An isoleucine on a β-strand, close to an arginine, marked the middle of the site where a 72-residue minibinder lay against a thioesterase from Hyphomicrobiales. All the structures and binding outcomes described here were predicted by computer, and none was measured.

Target sequence: MTLAPTLLESLPISRAIVAPEWIDGNDHMNACYYLAIIKEPAIEAHNAWDYGVDFRVRTGESNFVLESHVRHFRELKLGDPLLVSTRIVDLDDKRLHLAFEIHNEREAYLAAVAEYVTIHVRMAPPAARPFPAELRDRLERIKAAHERVPMASEARGRLRLSIHTRPGQ

Starting binder: MISVDRGGYRYMLVSEPNDDGVVALFVELPDGKIFGLAAALADFDDDDDDDAETRLRRIAEKLTPELDAFLR

Predicted structure:
């Protein structure tokens, strides 16, 4: 097995720790901060796919979040160590659907699933644009590889966002 | 958590099998990087009576030489 191409196409896994600024007065993770957990994981994944900072500097193109969703399963507490996976669920000519599984590493449970739908844009001036062909092909390959890795059992069949199928697609 | 250490790697079982008998693993390398991989249980002579830890130990036993070869 040649792991370099396999590891490029594997699920990116990022570490995080529940930060004090995310905690409410009851010493539990405030629901409104679950999207803060996925910020660095999303950056790391996009960099790994050559669709991050270097891509933006090189091309002037990036993405904006159109929709987000969080489904909560179990609570998190201050200092909990987290493993966050990033998965390409679907894409079309200009949109990308991502899912993030947020696992408590110490207690071994899925705490939440977050989702993004993003749109590819030219940054200046802002305008939606189709993915360049090479990027589209790369993201499709990564999506296909991610499909081979099962979602955590609690998340299967529970994603709420979708890239709507357009007439004629 | 269901995890096992073998050969400098840590294997973490993060899903029940899907309909095709495939599970998701998180694998931590010696340098601390972690990746999500799939493992098909049929490749490991899975016994439905085995607990998840026993299953994960078999997976780790088979994958460790492959990871060692990759990292050379």
């Amino acid at each position: 097995m040649t792991l370099a191409p396999t590891l490029l196409e594997s699920l990116p896994i990022s570490r995080a720790i529940v930060a004090p600024e995310w905690i409410d007065g009851n010493d539990h993770m405030n629901a409104c901060y679950y999207l803060a957990i996925i910020k660095e994981p999303a950056i790391e994944a996009h960099n790994a796919w050559d669709y991050g900072v270097d891509f933006r500097v090189r091309t002037g193109e990036s993405n904006f979040v159109l929709e987000s969703h969080v489904r909560h399963f179990r609570e998190l507490k201050l200092g909990d160590p987290l493993l966050v996976s990033t998965r390409i669920v679907d894409l079309d000519d200009k949109r990308l659907h991502l899912a993030f599984e947020i696992h408590n590493e110490r207690e071994a449970y899925l705490a939440a699933v977050a989702e993004y739908v993003t749109i590819h844009v030219r940054m200046a001036p802002p305008a939606a644009r189709p993915f360049p062909a090479e990027l589209r092909d790369r993201l499709e390959r990564i999506k296909a590889a991610h499909e081979r890795v099962p979602m955590a059992s609690e998340a299967r069949g529970r994603l709420r966002l979708s890239i709507h199928t357009r007439p004629g697609q | 958590m269901i995890s096992v250490d073998r050969g400098g790697y840590r294997y973490m079982l993060v899903s029940e099998p899907n309909d095709d008998g495939v599970v998701a693993l998180f694998v931590e390398l010696p340098d601390g990087k972690i990746f999500g991989l799939a493992a098909a249980l049929a490749d490991f002579d899975d016994d439905d009576d085995d607990d998840a830890e026993t299953r994960l130990r078999r997976i780790a036993e088979k994958l460790t030489p492959e990871l060692d070869a990759f990292l050379r």

That isoleucine was target I13, and binder F26 and I34 rested on it. Binder E28 and R10 formed salt bridges with target R15 and E105, respectively, while the backbone of binder G36 hydrogen-bonded to that of target L11. Each mutant was built from the working design, the best so far, and compared with it. Edits always refer to the binder.

The first mutant, R10->Q, P17->Y and F70->W, was predicted to be strongly deleterious. No reliable complex emerged. Glutamine could not keep the salt bridge from the second strand to target E105, while loop position 17, near target R156, and helix position 70, against target L7, both gained bulk.

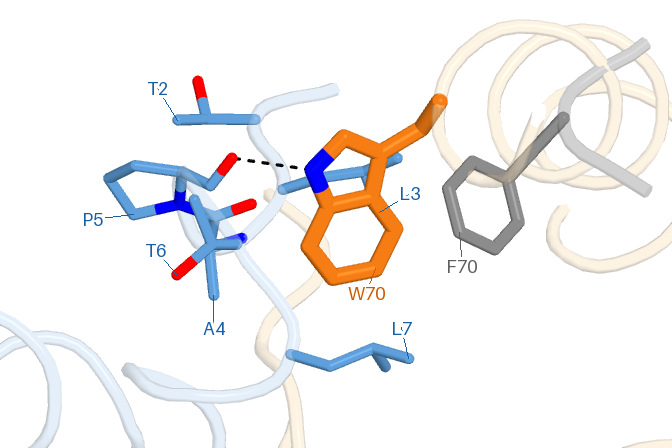
F70->W beside target L3, T6 and L7, with the old side chain gray, the new one orange and the target's residues blue. Throughout, dashed lines are the polar contacts of just the one model drawn; a bond that most other predictions lack is treated as absent in the text.

I34->T, A38->V and L67->Y together were also predicted to be strongly deleterious, leaving the binder's placement uncertain. On the fourth strand, threonine offered less nonpolar surface to target I13 and R15, and valine added branching beside target V149. Tyrosine enlarged the helix residue that had met target L3.

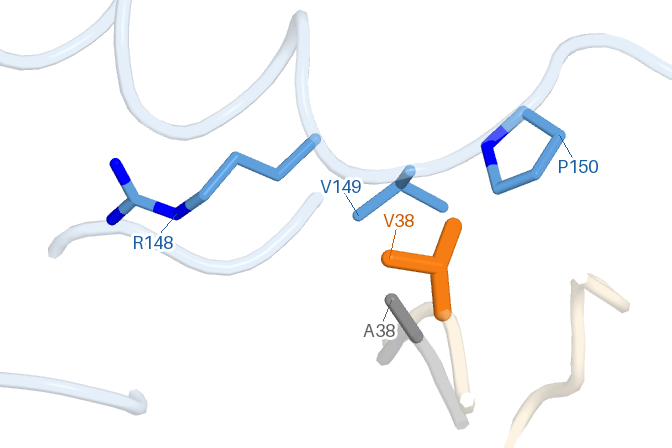
A38->V near target R148, V149 and P150, overlaid on the earlier pose.

The combination M1->F, N18->D and F70->E was predicted to be beneficial and became the working design. At the binder's N-terminus, methionine had touched target E105 and A108; phenylalanine lay against target H103 and A108, perhaps a better match for the histidine's flat ring. Binder D18 kept its loop's contact with target P150, while E70 only grazed target T6 and L7. Binder I34 gained a backbone hydrogen bond to target I13, and binder L67 left target L3. No single edit could be credited.

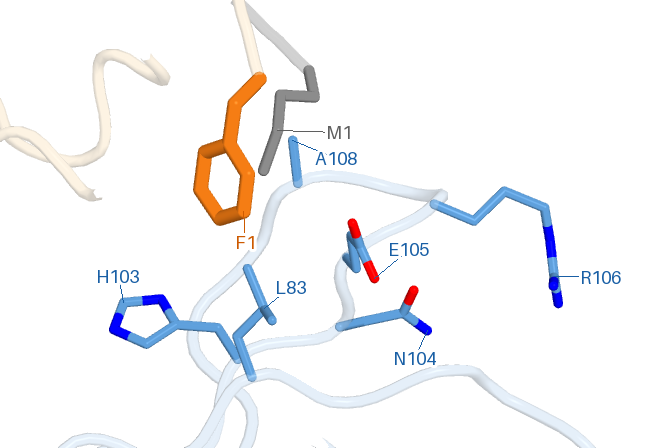
M1->F beside target H103, E105 and A108.

F35->Y was predicted to be neutral and was not kept. Either ring at this fourth-strand position sat against target L7 and S10, so the added hydroxyl seemed to contribute little.

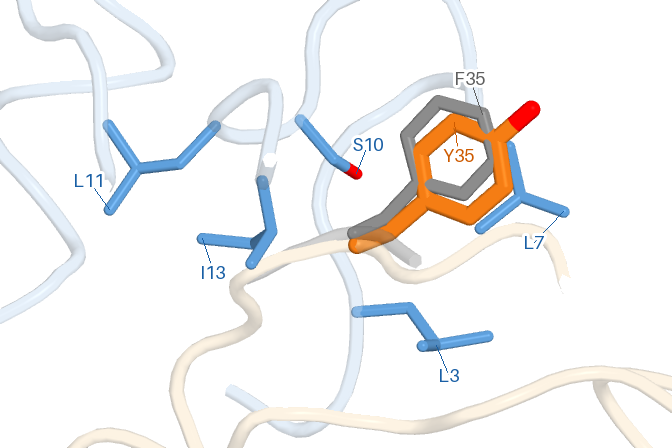
F35->Y beside target L7 and S10.

For V14->T, D18->V and G36->I, the prediction was strongly deleterious, with no dependable pose. The first two edits altered loop residues near target H103 and P150. The third put a branched side chain where binder G36 had bonded to the target L11 backbone, and it may have crowded that close approach.

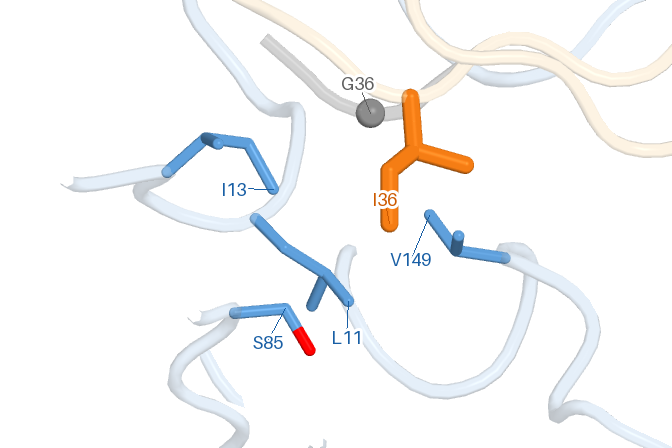
G36->I near target L11, I13 and V149.

A mutant carrying A24->M, L71->Y and R72->E was predicted to be strongly deleterious. On the third strand, methionine pressed against target V149 and P150, which alanine had only brushed. However, Y71 gave up the helix leucine's contacts with target L3 and L7, and position 72 stayed clear of the target. More contact in one place did not make a better design.

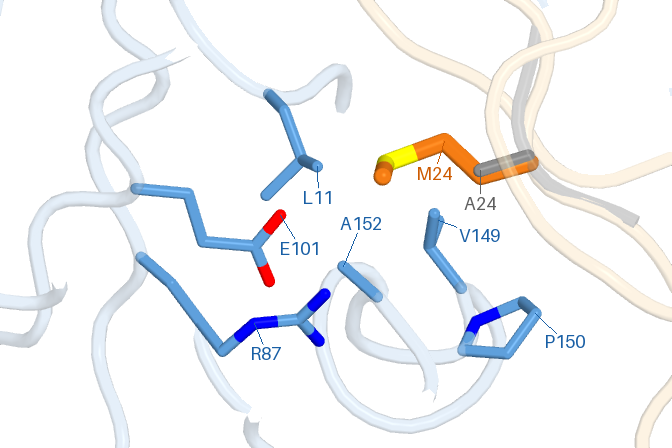
A24->M beside target V149 and P150.

F1->Y, E28->R and F35->Y were jointly predicted to be deleterious. Binder Y1 kept its packing and added a hydrogen bond to target H103, and Y35 had been neutral alone. The likeliest cause was the charge reversal on the third strand, which turned a salt bridge with target R15 into a meeting of two positive side chains, although binder R10 no longer lay near that arginine.

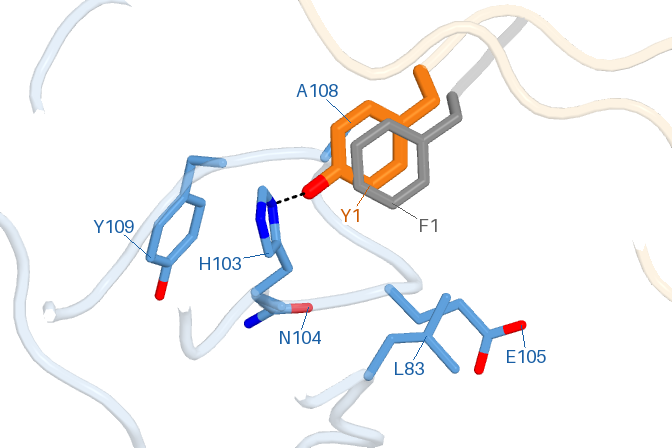
F1->Y beside target H103, E105 and A108.

Next came E16->Q, V22->I and V23->L, predicted to be strongly deleterious. The binder found no convincing position. Loop residue E16 had bonded to target R156 through its backbone, and the third-strand valines had sat on or near target P150. Lost negative charge or added bulk might have mattered, but the contacts could not say.

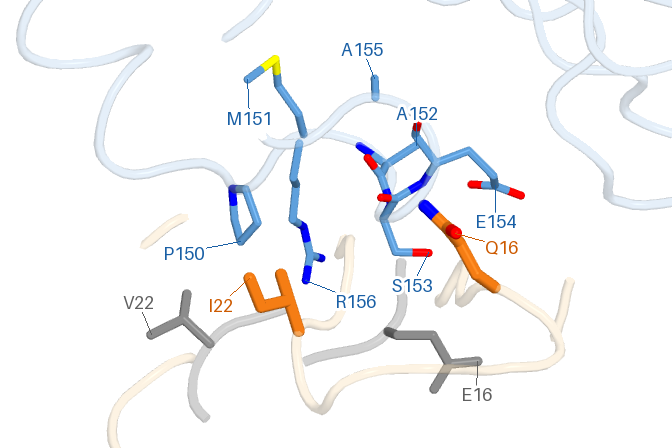
V22->I and E16->Q near target P150, S153 and R156, overlaid on the earlier pose.

On its own, F26->H was predicted to be deleterious. From the third strand, phenylalanine had spanned target I13, L83 and H103, whereas histidine reached only the first two. A smaller, more polar ring probably suited this largely nonpolar patch less well.

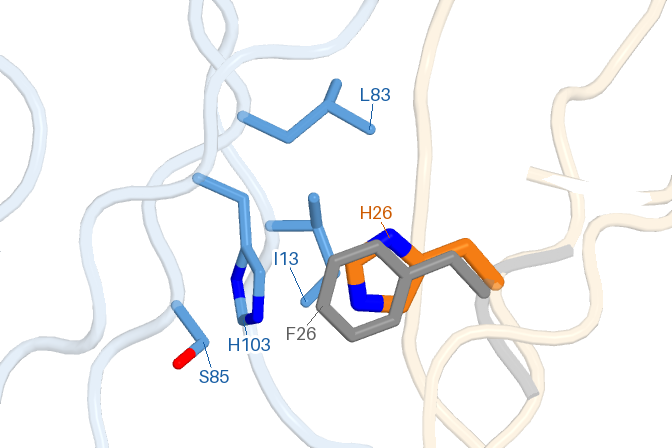
F26->H among target I13, L83 and H103.

D18->E, L67->Q and E70->N gave a mutant predicted to be strongly deleterious, without a trustworthy complex. Glutamate lengthened the loop side chain at target P150. In the helix, glutamine made the contact with target L7 polar, and neighboring asparagine may have weakened the helix itself.

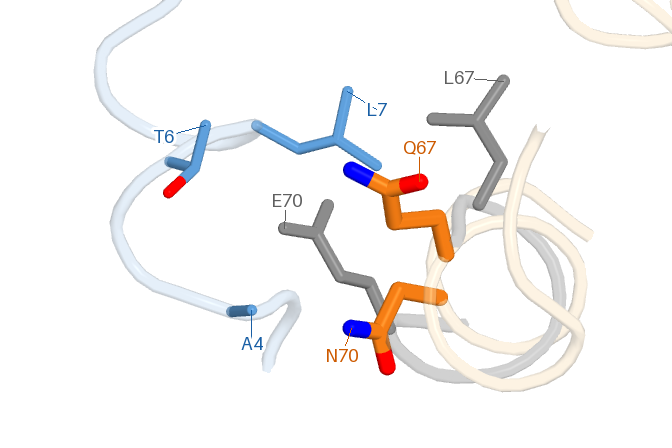
E70->N and L67->Q near target A4, T6 and L7, overlaid on the earlier pose.

The single edit P17->E was predicted to be strongly deleterious. No reliable pose remained. The proline's backbone had hydrogen-bonded to target R156. Glutamate has the same carbonyl, so the loss suggested that proline's ring held the loop in a useful shape.

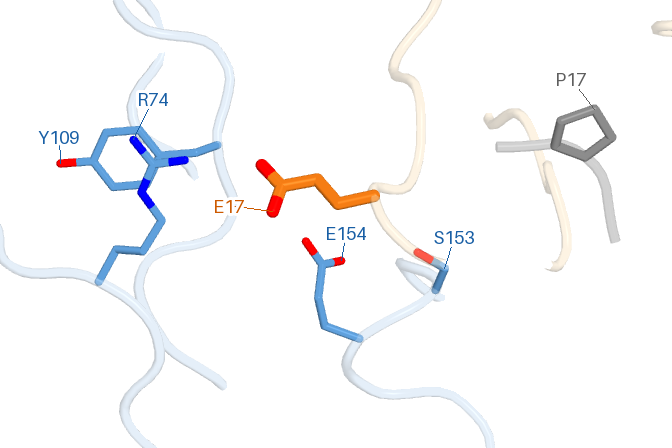
P17->E near target S153 and E154, overlaid on the earlier pose.

P17->Y with D18->E and R72->L was likewise predicted to be strongly deleterious. Binder positions 16 and 17 both lost their backbone bonds to target R156, Y17 merely skimmed target S153, and E18 came away from target P150. Binder A24 settled onto that proline, while the C-terminal residue still made no lasting contact.

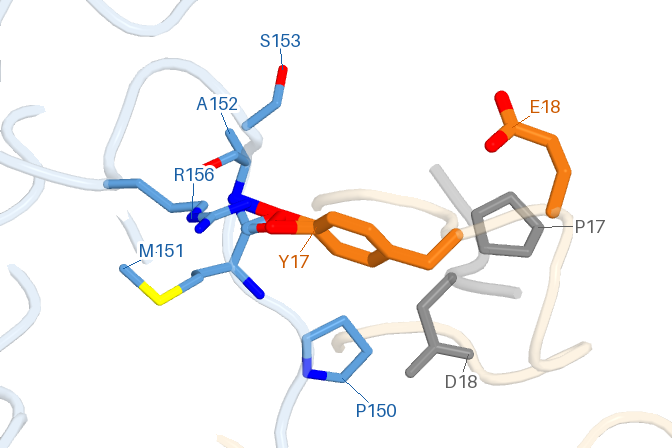
P17->Y and D18->E near target P150, S153 and R156.

Three fourth-strand edits, I34->L, L37->M and A38->P, were predicted to be beneficial and entered the working design. Binder L34 still covered target I13 and R15, though without the backbone bond to I13. Binder M37, like the leucine before it, touched the target only lightly, and P38 lay against target R148 and V149 as alanine had. Proline might have stiffened the strand, but the contacts did not explain the gain.

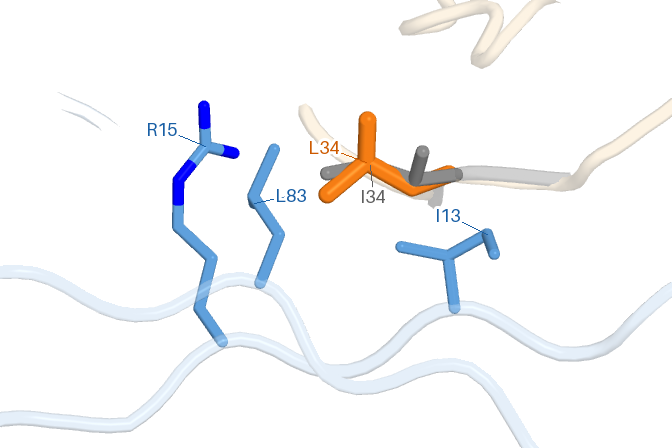
I34->L beside target I13 and R15.

E16->G, F26->A and F35->V were predicted to be strongly deleterious as a set. Binder G16 lost the bond to target R156, A26 scarcely reached target I13, and V35 kept target L7 but not S10. The binder shifted: its V14 moved onto target L83 and H103, while its F1 contacts and the salt bridge to target E105 disappeared. Removing two rings probably left too little to hold the pose.

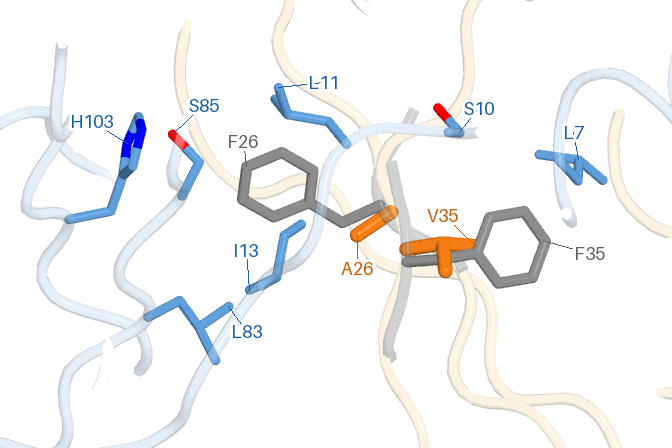
F35->V and F26->A near target L7, I13, L83 and H103.

D45->A was predicted to be beneficial and was carried forward. Neither side chain, in an aspartate-rich binder loop, made steady contact with the target. Elsewhere, binder V14 gained target H103, binder F35 and M37 gained target P5, and binder F35 and L71 left target L7. The effect was presumably indirect, perhaps through reduced repulsion within the loop.

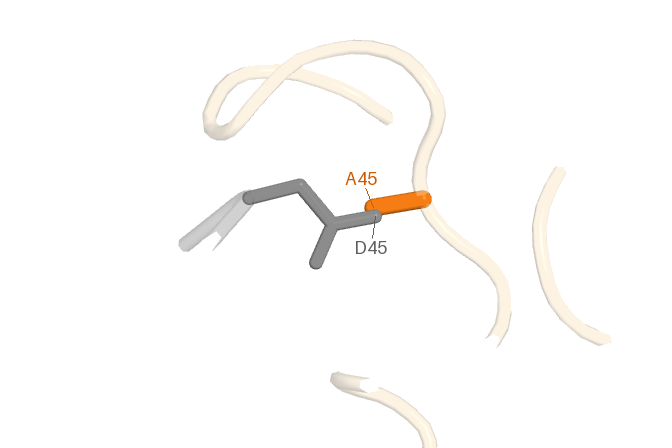
D45->A, with the old binder overlaid on the new pose and no target residue near enough to draw.

Combining F26->L, K62->L and E66->K was predicted to be strongly deleterious. Leucine at 26 retained only target I13. In the helix, binder K62 had hydrogen-bonded to the backbone of target M1, and E66 to that of target L3 and A4; neither replacement held the target. Binder F1 also lost target H103, and the salt bridge to target E105 broke. New contacts with target T6, L7 and S10 did not appear to compensate.

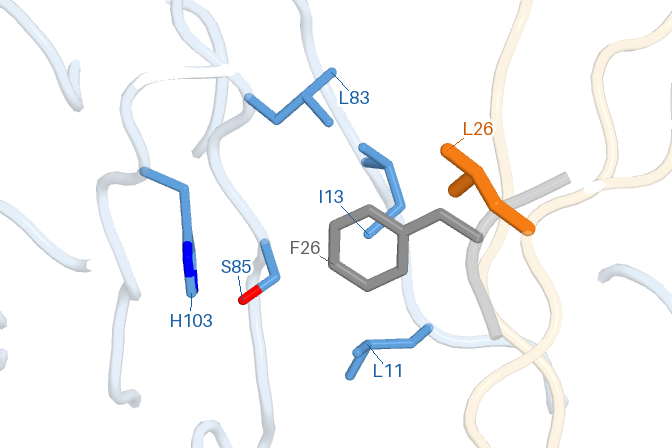
F26->L among target I13, L83 and H103.

Tested alone, P17->Y was predicted to be strongly deleterious. The proline had again bonded to target R156, and the mutant had no credible pose. With both glutamate and tyrosine faring badly, loss of proline's rigidity was the simplest explanation.

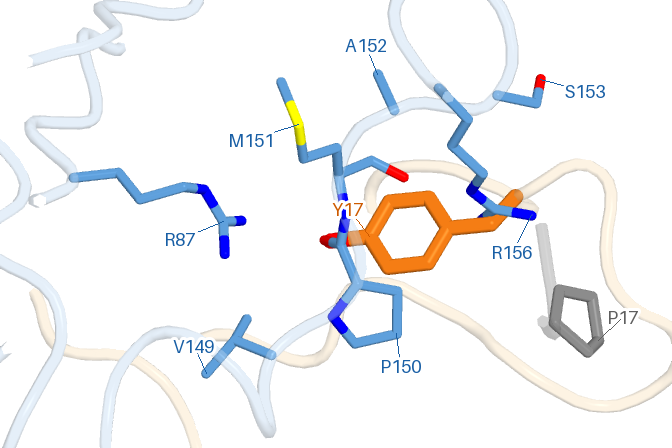
P17->Y near target P150, S153 and R156, overlaid on the earlier pose.

R10->K, G36->N and P38->D were predicted to be strongly deleterious, and the complex could not be placed reliably. Lysine preserved the charge facing target E105 but changed its geometry. Asparagine added bulk beside target L11, and aspartate replaced a nonpolar ring against target R148 and V149. Any of these could have contributed.

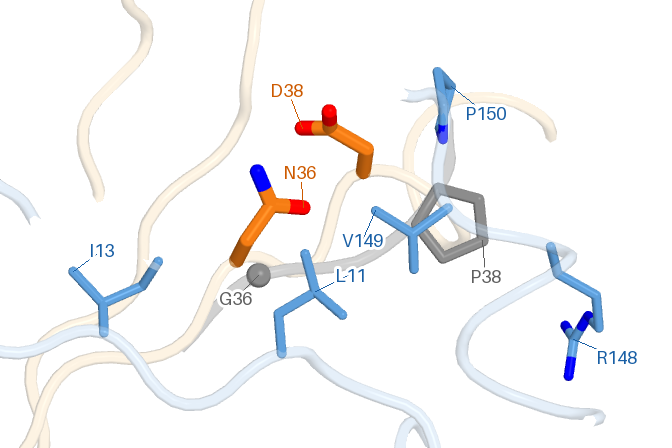
G36->N and P38->D near target L11, R148 and V149.

The best design therefore carried M1->F, N18->D, I34->L, L37->M, A38->P, D45->A and F70->E. It was predicted to be far better than the start, with a confidently modelled interface.

Final binder: FISVDRGGYRYMLVSEPDDDGVVALFVELPDGKLFGMPAALADFADDDDDDAETRLRRIAEKLTPELDAELR

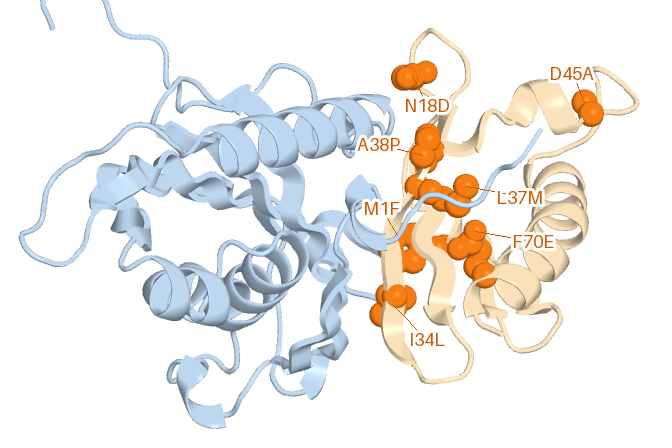
The final complex, with the target pale blue, the binder pale orange and the side chains changed from the start as orange spheres.

For this target, the predictions favored a large nonpolar ring at binder position 26, across target I13, L83 and H103, and proline at 17, beside target R156. These had the clearest support from single edits. Position 35 accepted phenylalanine or tyrosine, and alanine was preferred to aspartate at 45, away from the interface.

Evidence from grouped edits was weaker. It favored binder F1 on target H103 and A108, nonpolar side chains at 34 and 38 against target I13 and V149, and glycine at 36 beside target L11. It also favored keeping binder E28 and R10 opposite target R15 and E105, and binder K62 and E66 on the target's N-terminal backbone. The changes to avoid were replacing the proline at 17, shrinking the ring at 26 or making it polar and, more tentatively, adding bulk at 36 or a positive charge at 28.